# A minibinder for a bacterial N-acetyltransferase

The target is an N-acetyltransferase from the Terrabacteria group, and the chain used here may be a single domain of it.

Target sequence: MIPSWLQKFADNNGFEAAIIKDGNIFGMIGLHYIDWWNKTTEIGYWLSEEQQGNGIMTRTVNSLIQHCFNELDLNRIIIRAASENTQSCAIPARLGFIEEGILREAQFLHGKYHDLVHYSKLRGDQK

Starting binder, a 72-residue miniprotein: SDEKMFFARLEVGGKELLLFVIAFEDDGKPVYVVIILNDEQPSDISSEEWKEIDRLLRELEETGEEEEVELN

Structure prediction before any mutation:
Amino acid sequence: MIPSWLQKFADNNGFEAAIIKDGNIFGMIGLHYIDWWNKTTEIGYWLSEEQQGNGIMTRTVNSLIQHCFNELDLNRIIIRAASENTQSCAIPARLGFIEEGILREAQFLHGKYHDLVHYSKLRGDQK
Amino acid sequence: SDEKMFFARLEVGGKELLLFVIAFEDDGKPVYVVIILNDEQPSDISSEEWKEIDRLLRELEETGEEEEVELN
Repeated sequence: MIPSWLQKFADNNGFEAAIIKDGNIFGMIGLHYIDWWNKTTEIGYWLSEEQQGNGIMTRTVNSLIQHCFNELDLNRIIIRAASENTQSCAIPARLGFIEEGILREAQFLHGKYHDLVHYSKLRGDQK
Repeated sequence: SDEKMFFARLEVGGKELLLFVIAFEDDGKPVYVVIILNDEQPSDISSEEWKEIDRLLRELEETGEEEEVELN
């Protein structure tokens, strides 16, 4: 049974959370949506420039992955990151995601189109 | 697996914040993953207000006044 507070955020709305340490924001993390029919979600995150490289985002993403598989009973987790954002792409690579492809010009930011790398991890990929 | 989860009610910058918090340690210091449950958005919270949230959450943990959550 899903706890009632979790169900409020699991009804396909997703959530957004701030990651803070020592009074500083390290970044944001959340679920863009939850597809309960196909048991799929997409994790989104960003790191502040000052906080890159300290491993906290990787640990936070890993904890959210475990929650998605173990508490939410999901099967498939997606991460998409701009191909030029090497820090963001390193996280799914470090966590054993499979690169499924490149979505050409899939994101429009700051007047430019960016390619997104599409990563996935399945419940059965856990070791 | 070392995560602690709890609810908190805080007043910061004239705002009432109802939070769900996931806390873990990094290098002996707490890291908080903060979900705002009421109508406030993380983007509406100033950097000064985030510093106050961090301080208040540390204070709650030290006094044992947080509301722990059962996740099973």

The site centres on the target strand from F15 to K21 and the turn at D22 and G23, flanked by helices bearing W5, I56 and R59. The binder's third strand pairs with this strand, while its second strand and its helix lie against the surrounding surface. All structures and outcomes described here are computed predictions, untested by experiment.

Each candidate is made from, and compared with, the best design so far, called the template. Changes always refer to binder residues.

## The helix and the paired strand

With E25S/D54Q/E70Q, the complex is predicted to form less readily. In the binder's helix, Q54 keeps the contacts of D54 with target D22 and G23, including a hydrogen bond to the G23 backbone, and also reaches target I20. S25 retains a backbone hydrogen bond to target R59, and loop position 70 stays off the interface. These contacts do not explain the loss, and the starting design remains the template.

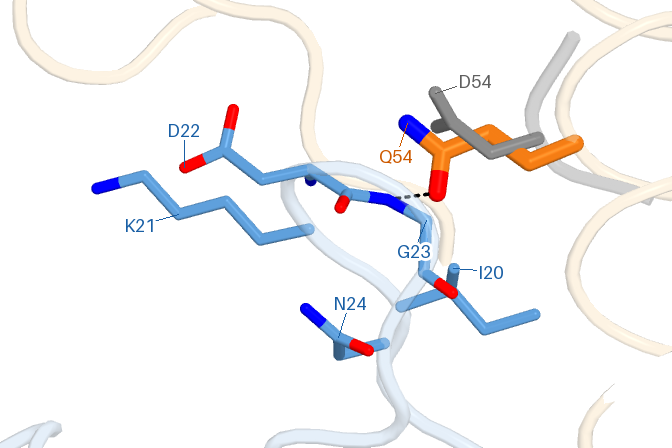
D54Q beside target I20, D22 and G23, with the old side chain in gray, the new one in orange and target residues in blue. The close-ups each come from a single predicted structure, whose polar contacts are dashed; a bond that most other predictions lack is treated as absent in the text.

After Q41K/L60A, the binder is expected to match the template in affinity. Neither the loop residue 41 nor the helix residue 60 engages the target, before or after. Binder L37 loses contact with target F9 at no evident cost. The template is kept.

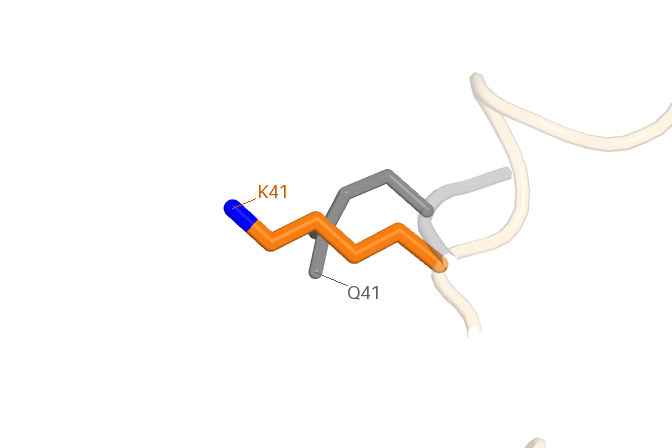
Q41K, with no target residue close enough to be drawn.

On prediction, K29H/I35R would leave binding about the same. At the start of the third strand, H29 replaces the salt bridge from K29 to target D22 with a hydrogen bond and stays against target K21. Further along, I35 rests on target F9, F15 and A17, whereas R35 meets only F15. An arginine's aliphatic stem may partly substitute for isoleucine on this nonpolar patch. Neither change is adopted.

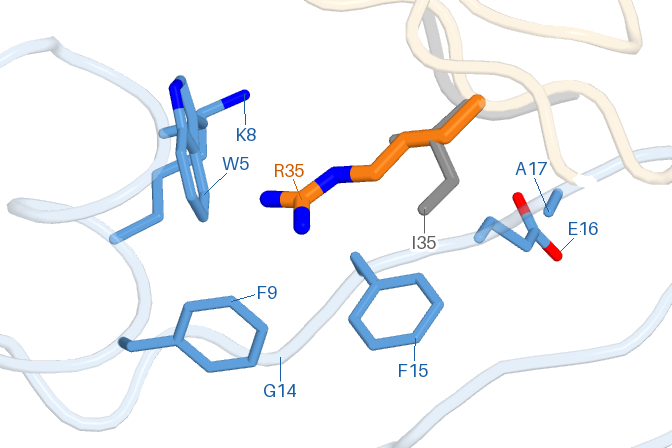
I35R near target F9, F15 and A17.

With K29H/I53L/V69W, the modelled complex forms about as readily as the template's. H29 again hydrogen-bonds to target D22. In the helix, L53 settles against target I20, which I53 only grazes, and loop residue W69 reaches target P3 in place of a faint contact with W5. Binder V33 gains target I19 and T60, while L37 loses F9. The added nonpolar contact brings no net benefit, and the template stands.

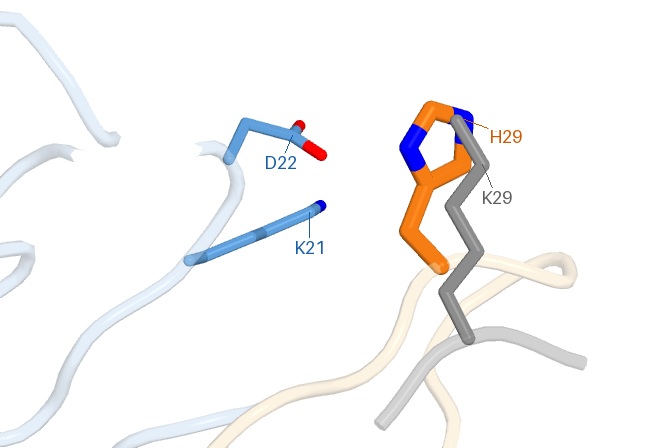
K29H beside target K21 and D22.

After V31Q/E70Q, the binder shows a large loss in predicted affinity. V31, in the third strand, lies against target I56 and K21. Q31 keeps these neighbours but puts a polar amide where a compact, strand-favoring hydrocarbon sat. Binder E3 loses its hydrogen bond to target S63 and D26 leaves target I56, although M5 gains target H67 and F24 and V33 gain T60. Position 70 remains out of contact, so V31Q is the likelier cause, though it is not isolated. The candidate is dropped.

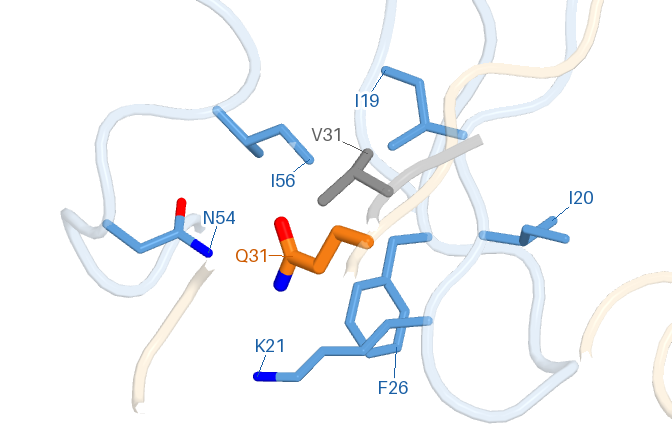
V31Q among target I19, K21 and I56.

I35V/S47A would make little difference to predicted binding. The shorter V35 keeps target F15 but loses F9 and A17, and helix position 47 only brushes target G23 with either side chain. A salt bridge appears between binder D2 and target R59. Position 35 again seems tolerant, and the template is unchanged.

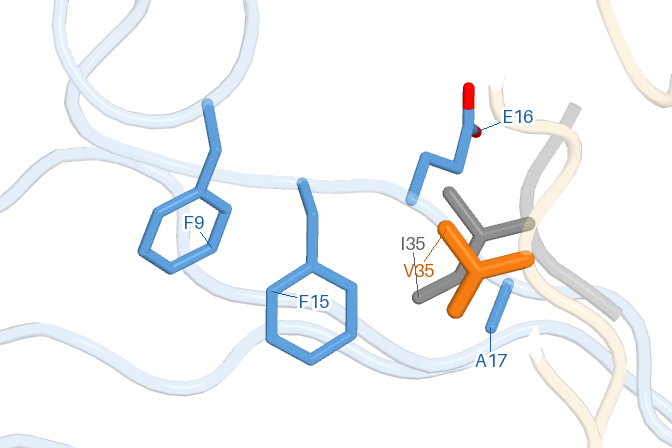
I35V near target F9, F15 and A17.

## The second strand and the opposing helix

With F20L/E70P, the complex is expected to form as readily as before. Leucine in the second strand covers target W5 as phenylalanine does, suggesting that this contact needs no aromatic ring from the binder. P70, like E70, is clear of the target. Neither change is carried forward.

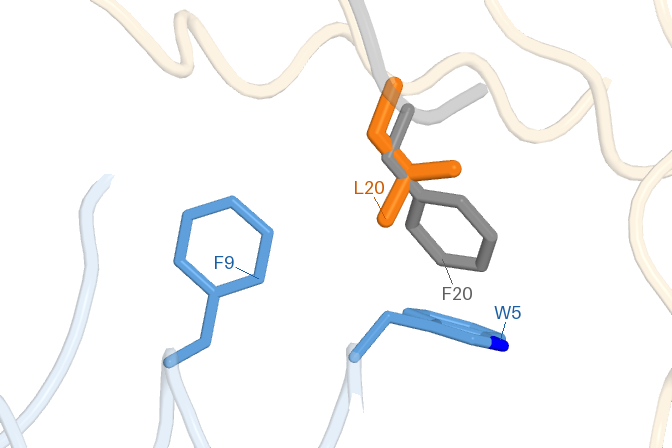
F20L near target W5 and F9.

After F20L/E25N, computed affinity is again level with the template's. L20 stays on target W5, and N25 preserves the hydrogen bond to target R59. That bond uses the binder's backbone, which probably explains why the glutamate side chain is dispensable. The template is retained.

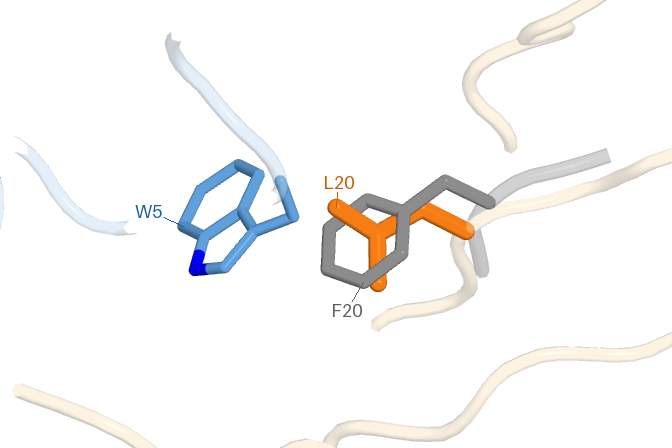
F20L against target W5.

F24Q/K51L/E70M would make predicted binding far weaker. The candidate has no reliable placement on the target, so its contacts cannot be read. In the template, second-strand F24 lies along target R59, whose aliphatic stem and flat guanidinium suit an aromatic ring, and helix residue K51 touches target G23. Position 70 makes no contact. Losing the ring is a plausible cause, but K51L may contribute. The candidate is discarded.

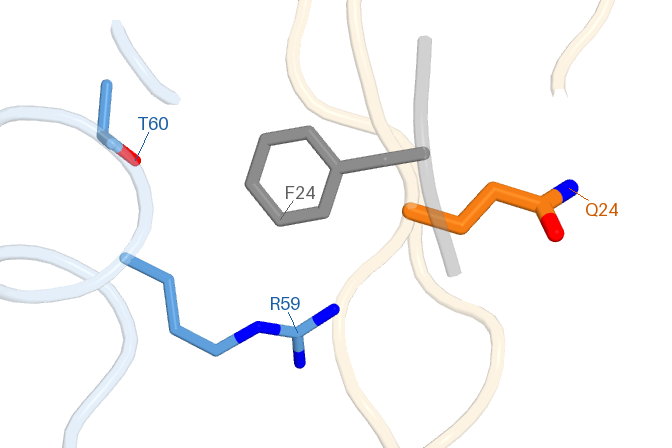
F24Q near target R59 and T60, with the variant laid onto the template's pose.

With F24V/V33E, the complex is predicted to form far less readily, and its arrangement is again uncertain. Valine removes the ring beside target R59. In the third strand, V33 lightly touches target A17, A18, I19, I29 and T60, a mostly nonpolar setting in which a carboxylate would probably be costly to bury. Either change could account for the loss, and neither is kept.

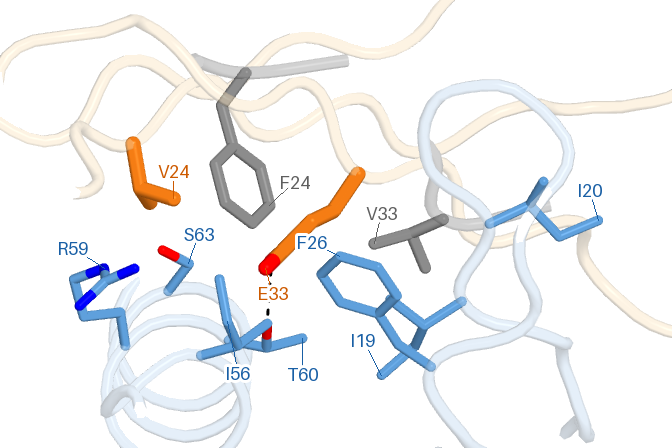
V33E and F24V near target I19, I56, R59 and T60.

After K51Y/D54N, the binder is expected to lose affinity. Both positions lie in the helix, facing the target's turn. Y51 touches target G23 as K51 does, while N54 gains target I20 but loses D22 and the hydrogen bond to the G23 backbone. Both amides tried at position 54 occur in weaker candidates, hinting that aspartate is preferred. Since Q54 keeps the hydrogen bond, that bond alone cannot be the reason. The template stays.

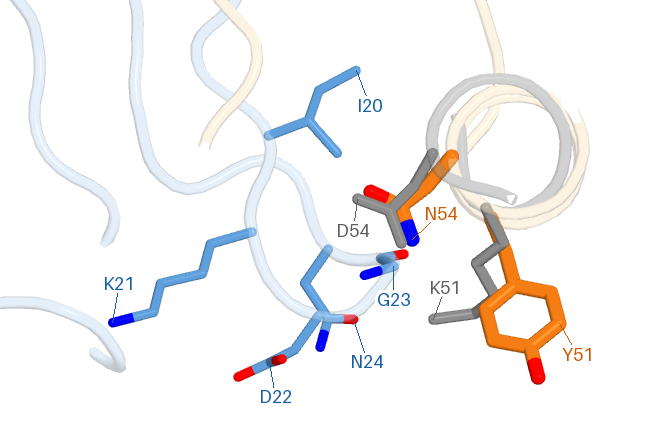
D54N and K51Y beside target I20, D22 and G23.

## The loops and the rest of the sheet

On prediction, K4R/R9N/P42L would make binding stronger. Loop residue P42 touches only target M28, whereas L42 extends across E16, A17 and M28. First-strand positions 4 and 9 remain off the interface. Binder D2 gains a salt bridge to target R59, and L37 leaves target F9, but both shifts also occur in neutral candidates. The leucine's wider nonpolar reach is therefore the most direct explanation, although no variant isolates it. This candidate becomes the template.

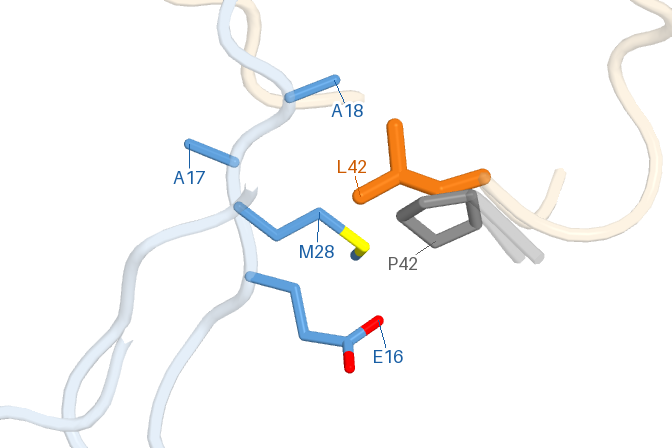
P42L beside target E16, A17 and M28.

With F24S/L37M, the modelled complex forms less readily. In the new template, F24 spans target I56 and R59, while loop residue L37 meets target W5 and hydrogen-bonds through the backbone to K8. Neither S24 nor M37 holds any lasting contact. Binder D2 and E25 also lose their links to target R59, and F7 leaves target W5. The ring at position 24 may steady its neighbours, though L37M could share responsibility. Both changes are set aside.

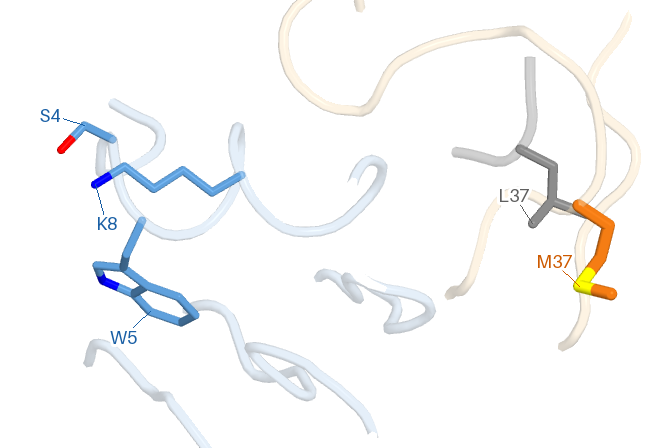
L37M near target S4, W5 and K8.

After E25M/I35V/L71I, predicted affinity is on a par with the template's. M25 keeps the backbone bond to target R59, V35 matches I35 in contacting target F15 and A17, and loop position 71 stays away from the target. Binder D54 loses its hydrogen bond to target G23 without apparent penalty. The template is unchanged.

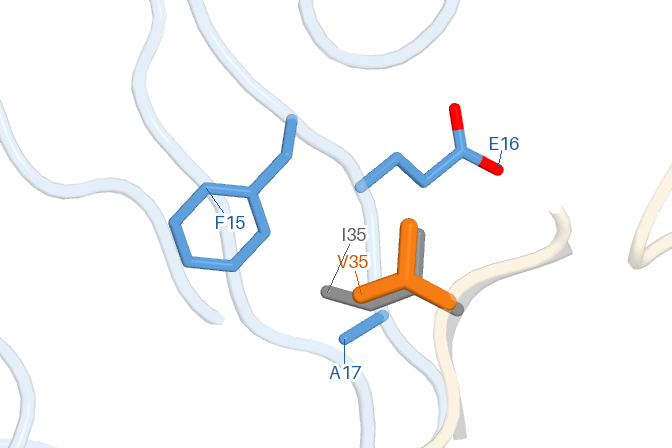
I35V beside target F15, E16 and A17.

M5V/L19V would strengthen binding in the model. In the first strand, V5 just reaches target H67, where M5 has no regular contact, and binder E3 gains a hydrogen bond to the same histidine. Second-strand position 19 does not engage the target either way. Valine favors β-strands, so the pair may steady the binder's sheet, but the contacts offer only a partial explanation. Both changes enter the template.

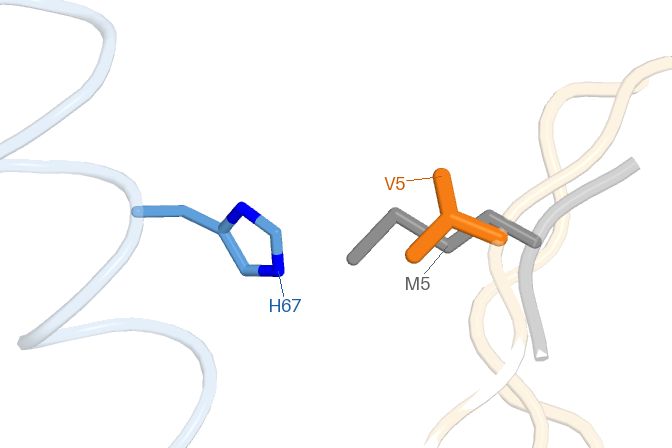
M5V near target H67.

## Around target I20, K21 and D22

With L18D/K29R/Q41K, the complex is computed to form about as readily. R29 preserves the salt bridge to target D22 and the contact with K21, as another long cation might, though it lies less closely against D22. Second-strand position 18 and loop position 41 remain off the target, and binder L37 regains target F9. The template is kept.

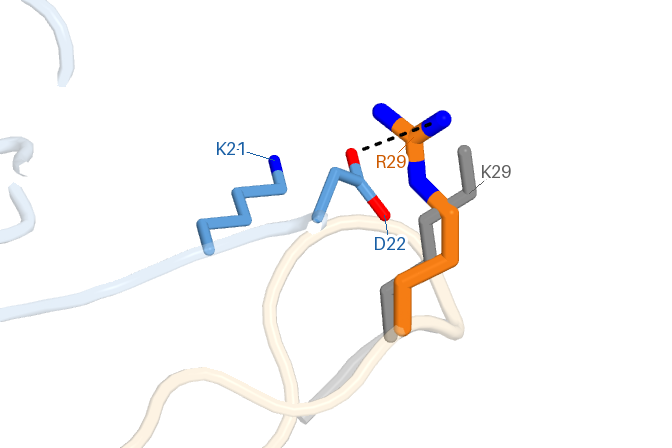
K29R beside target K21 and D22.

After K29R/Q41K/E62R, expected affinity again matches the template's. R29 makes the same salt bridge, and neither K41 nor the charge reversal at helix position 62 creates a contact. Binder F24 slips from target I56. Extra positive charge away from the interface seems to offer nothing, and these changes are not adopted.

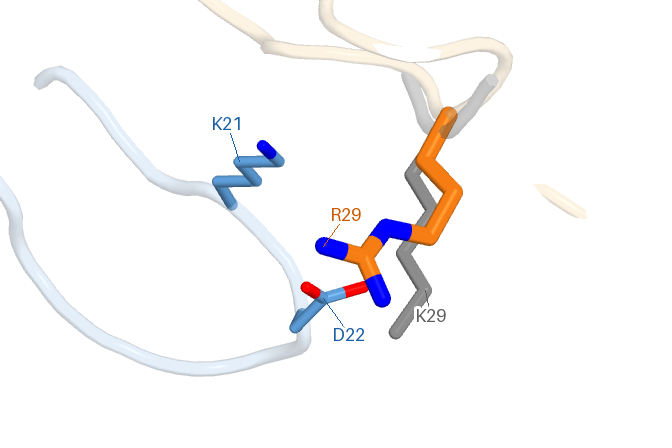
K29R next to target K21 and D22.

On prediction, Y32W/L37Q would weaken binding. In the third strand, W32 keeps the backbone pairing and side-chain contact that Y32 makes with target I20. Q37 skims target S4, W5 and K8, where L37 in this template only grazes K8. Binder V34 loses target I20, F24 loses I56, and the salt bridge to target R59 passes from D2 to D26. The larger indole may disturb the fit around I20, but the effect cannot be separated from L37Q. The template stands.

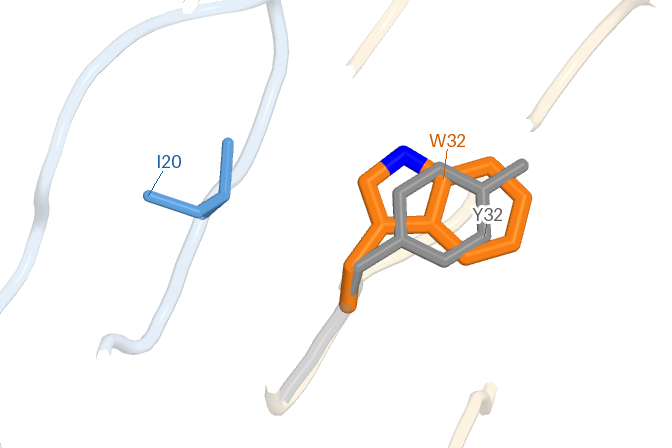
Y32W against target I20.

## The interface as a whole

The best design carries K4R/M5V/R9N/L19V/P42L. It is predicted to bind far better than the starting design, and its interface is modelled with confidence.

Final sequence: SDERVFFANLEVGGKELLVFVIAFEDDGKPVYVVIILNDEQLSDISSEEWKEIDRLLRELEETGEEEEVELN

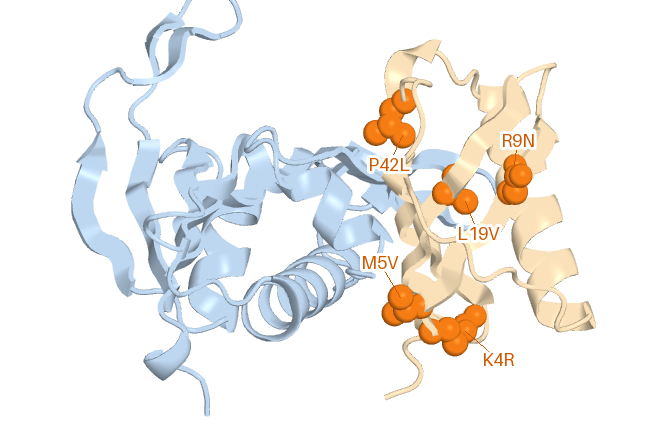
The final complex, with the target in pale blue, the binder in pale orange and the side chains that differ from the start as orange spheres.

The predictions favor a binder that extends the target's sheet, pairing the backbones of Y32 and V34 with target I20 and A18. Nonpolar side chains surround this pairing: V31 against target I56 and K21, V33 against T60, W50 over A18, I20 and I25, and an aromatic F24 across I56 and R59. Leucine at position 42, reaching target E16, A17 and M28, and valines at 5 and 19 accompany the predicted gains.

Polar contacts line the rim, with binder D2 at target R59, E3 at S63 and H67, D26 at K21, K51 at N24, and K29 and R58 at D22. Position 29 accepts lysine, arginine or histidine, position 20 phenylalanine or leucine, and positions 25 and 35 varied side chains.

The predictions argue against polar or charged residues at 31 and 33, loss of the ring at 24, and, more tentatively, tryptophan at 32 or replacement of L37, K51 or D54. Each of these cautions rests on combined changes, so the contribution of any single residue remains an inference.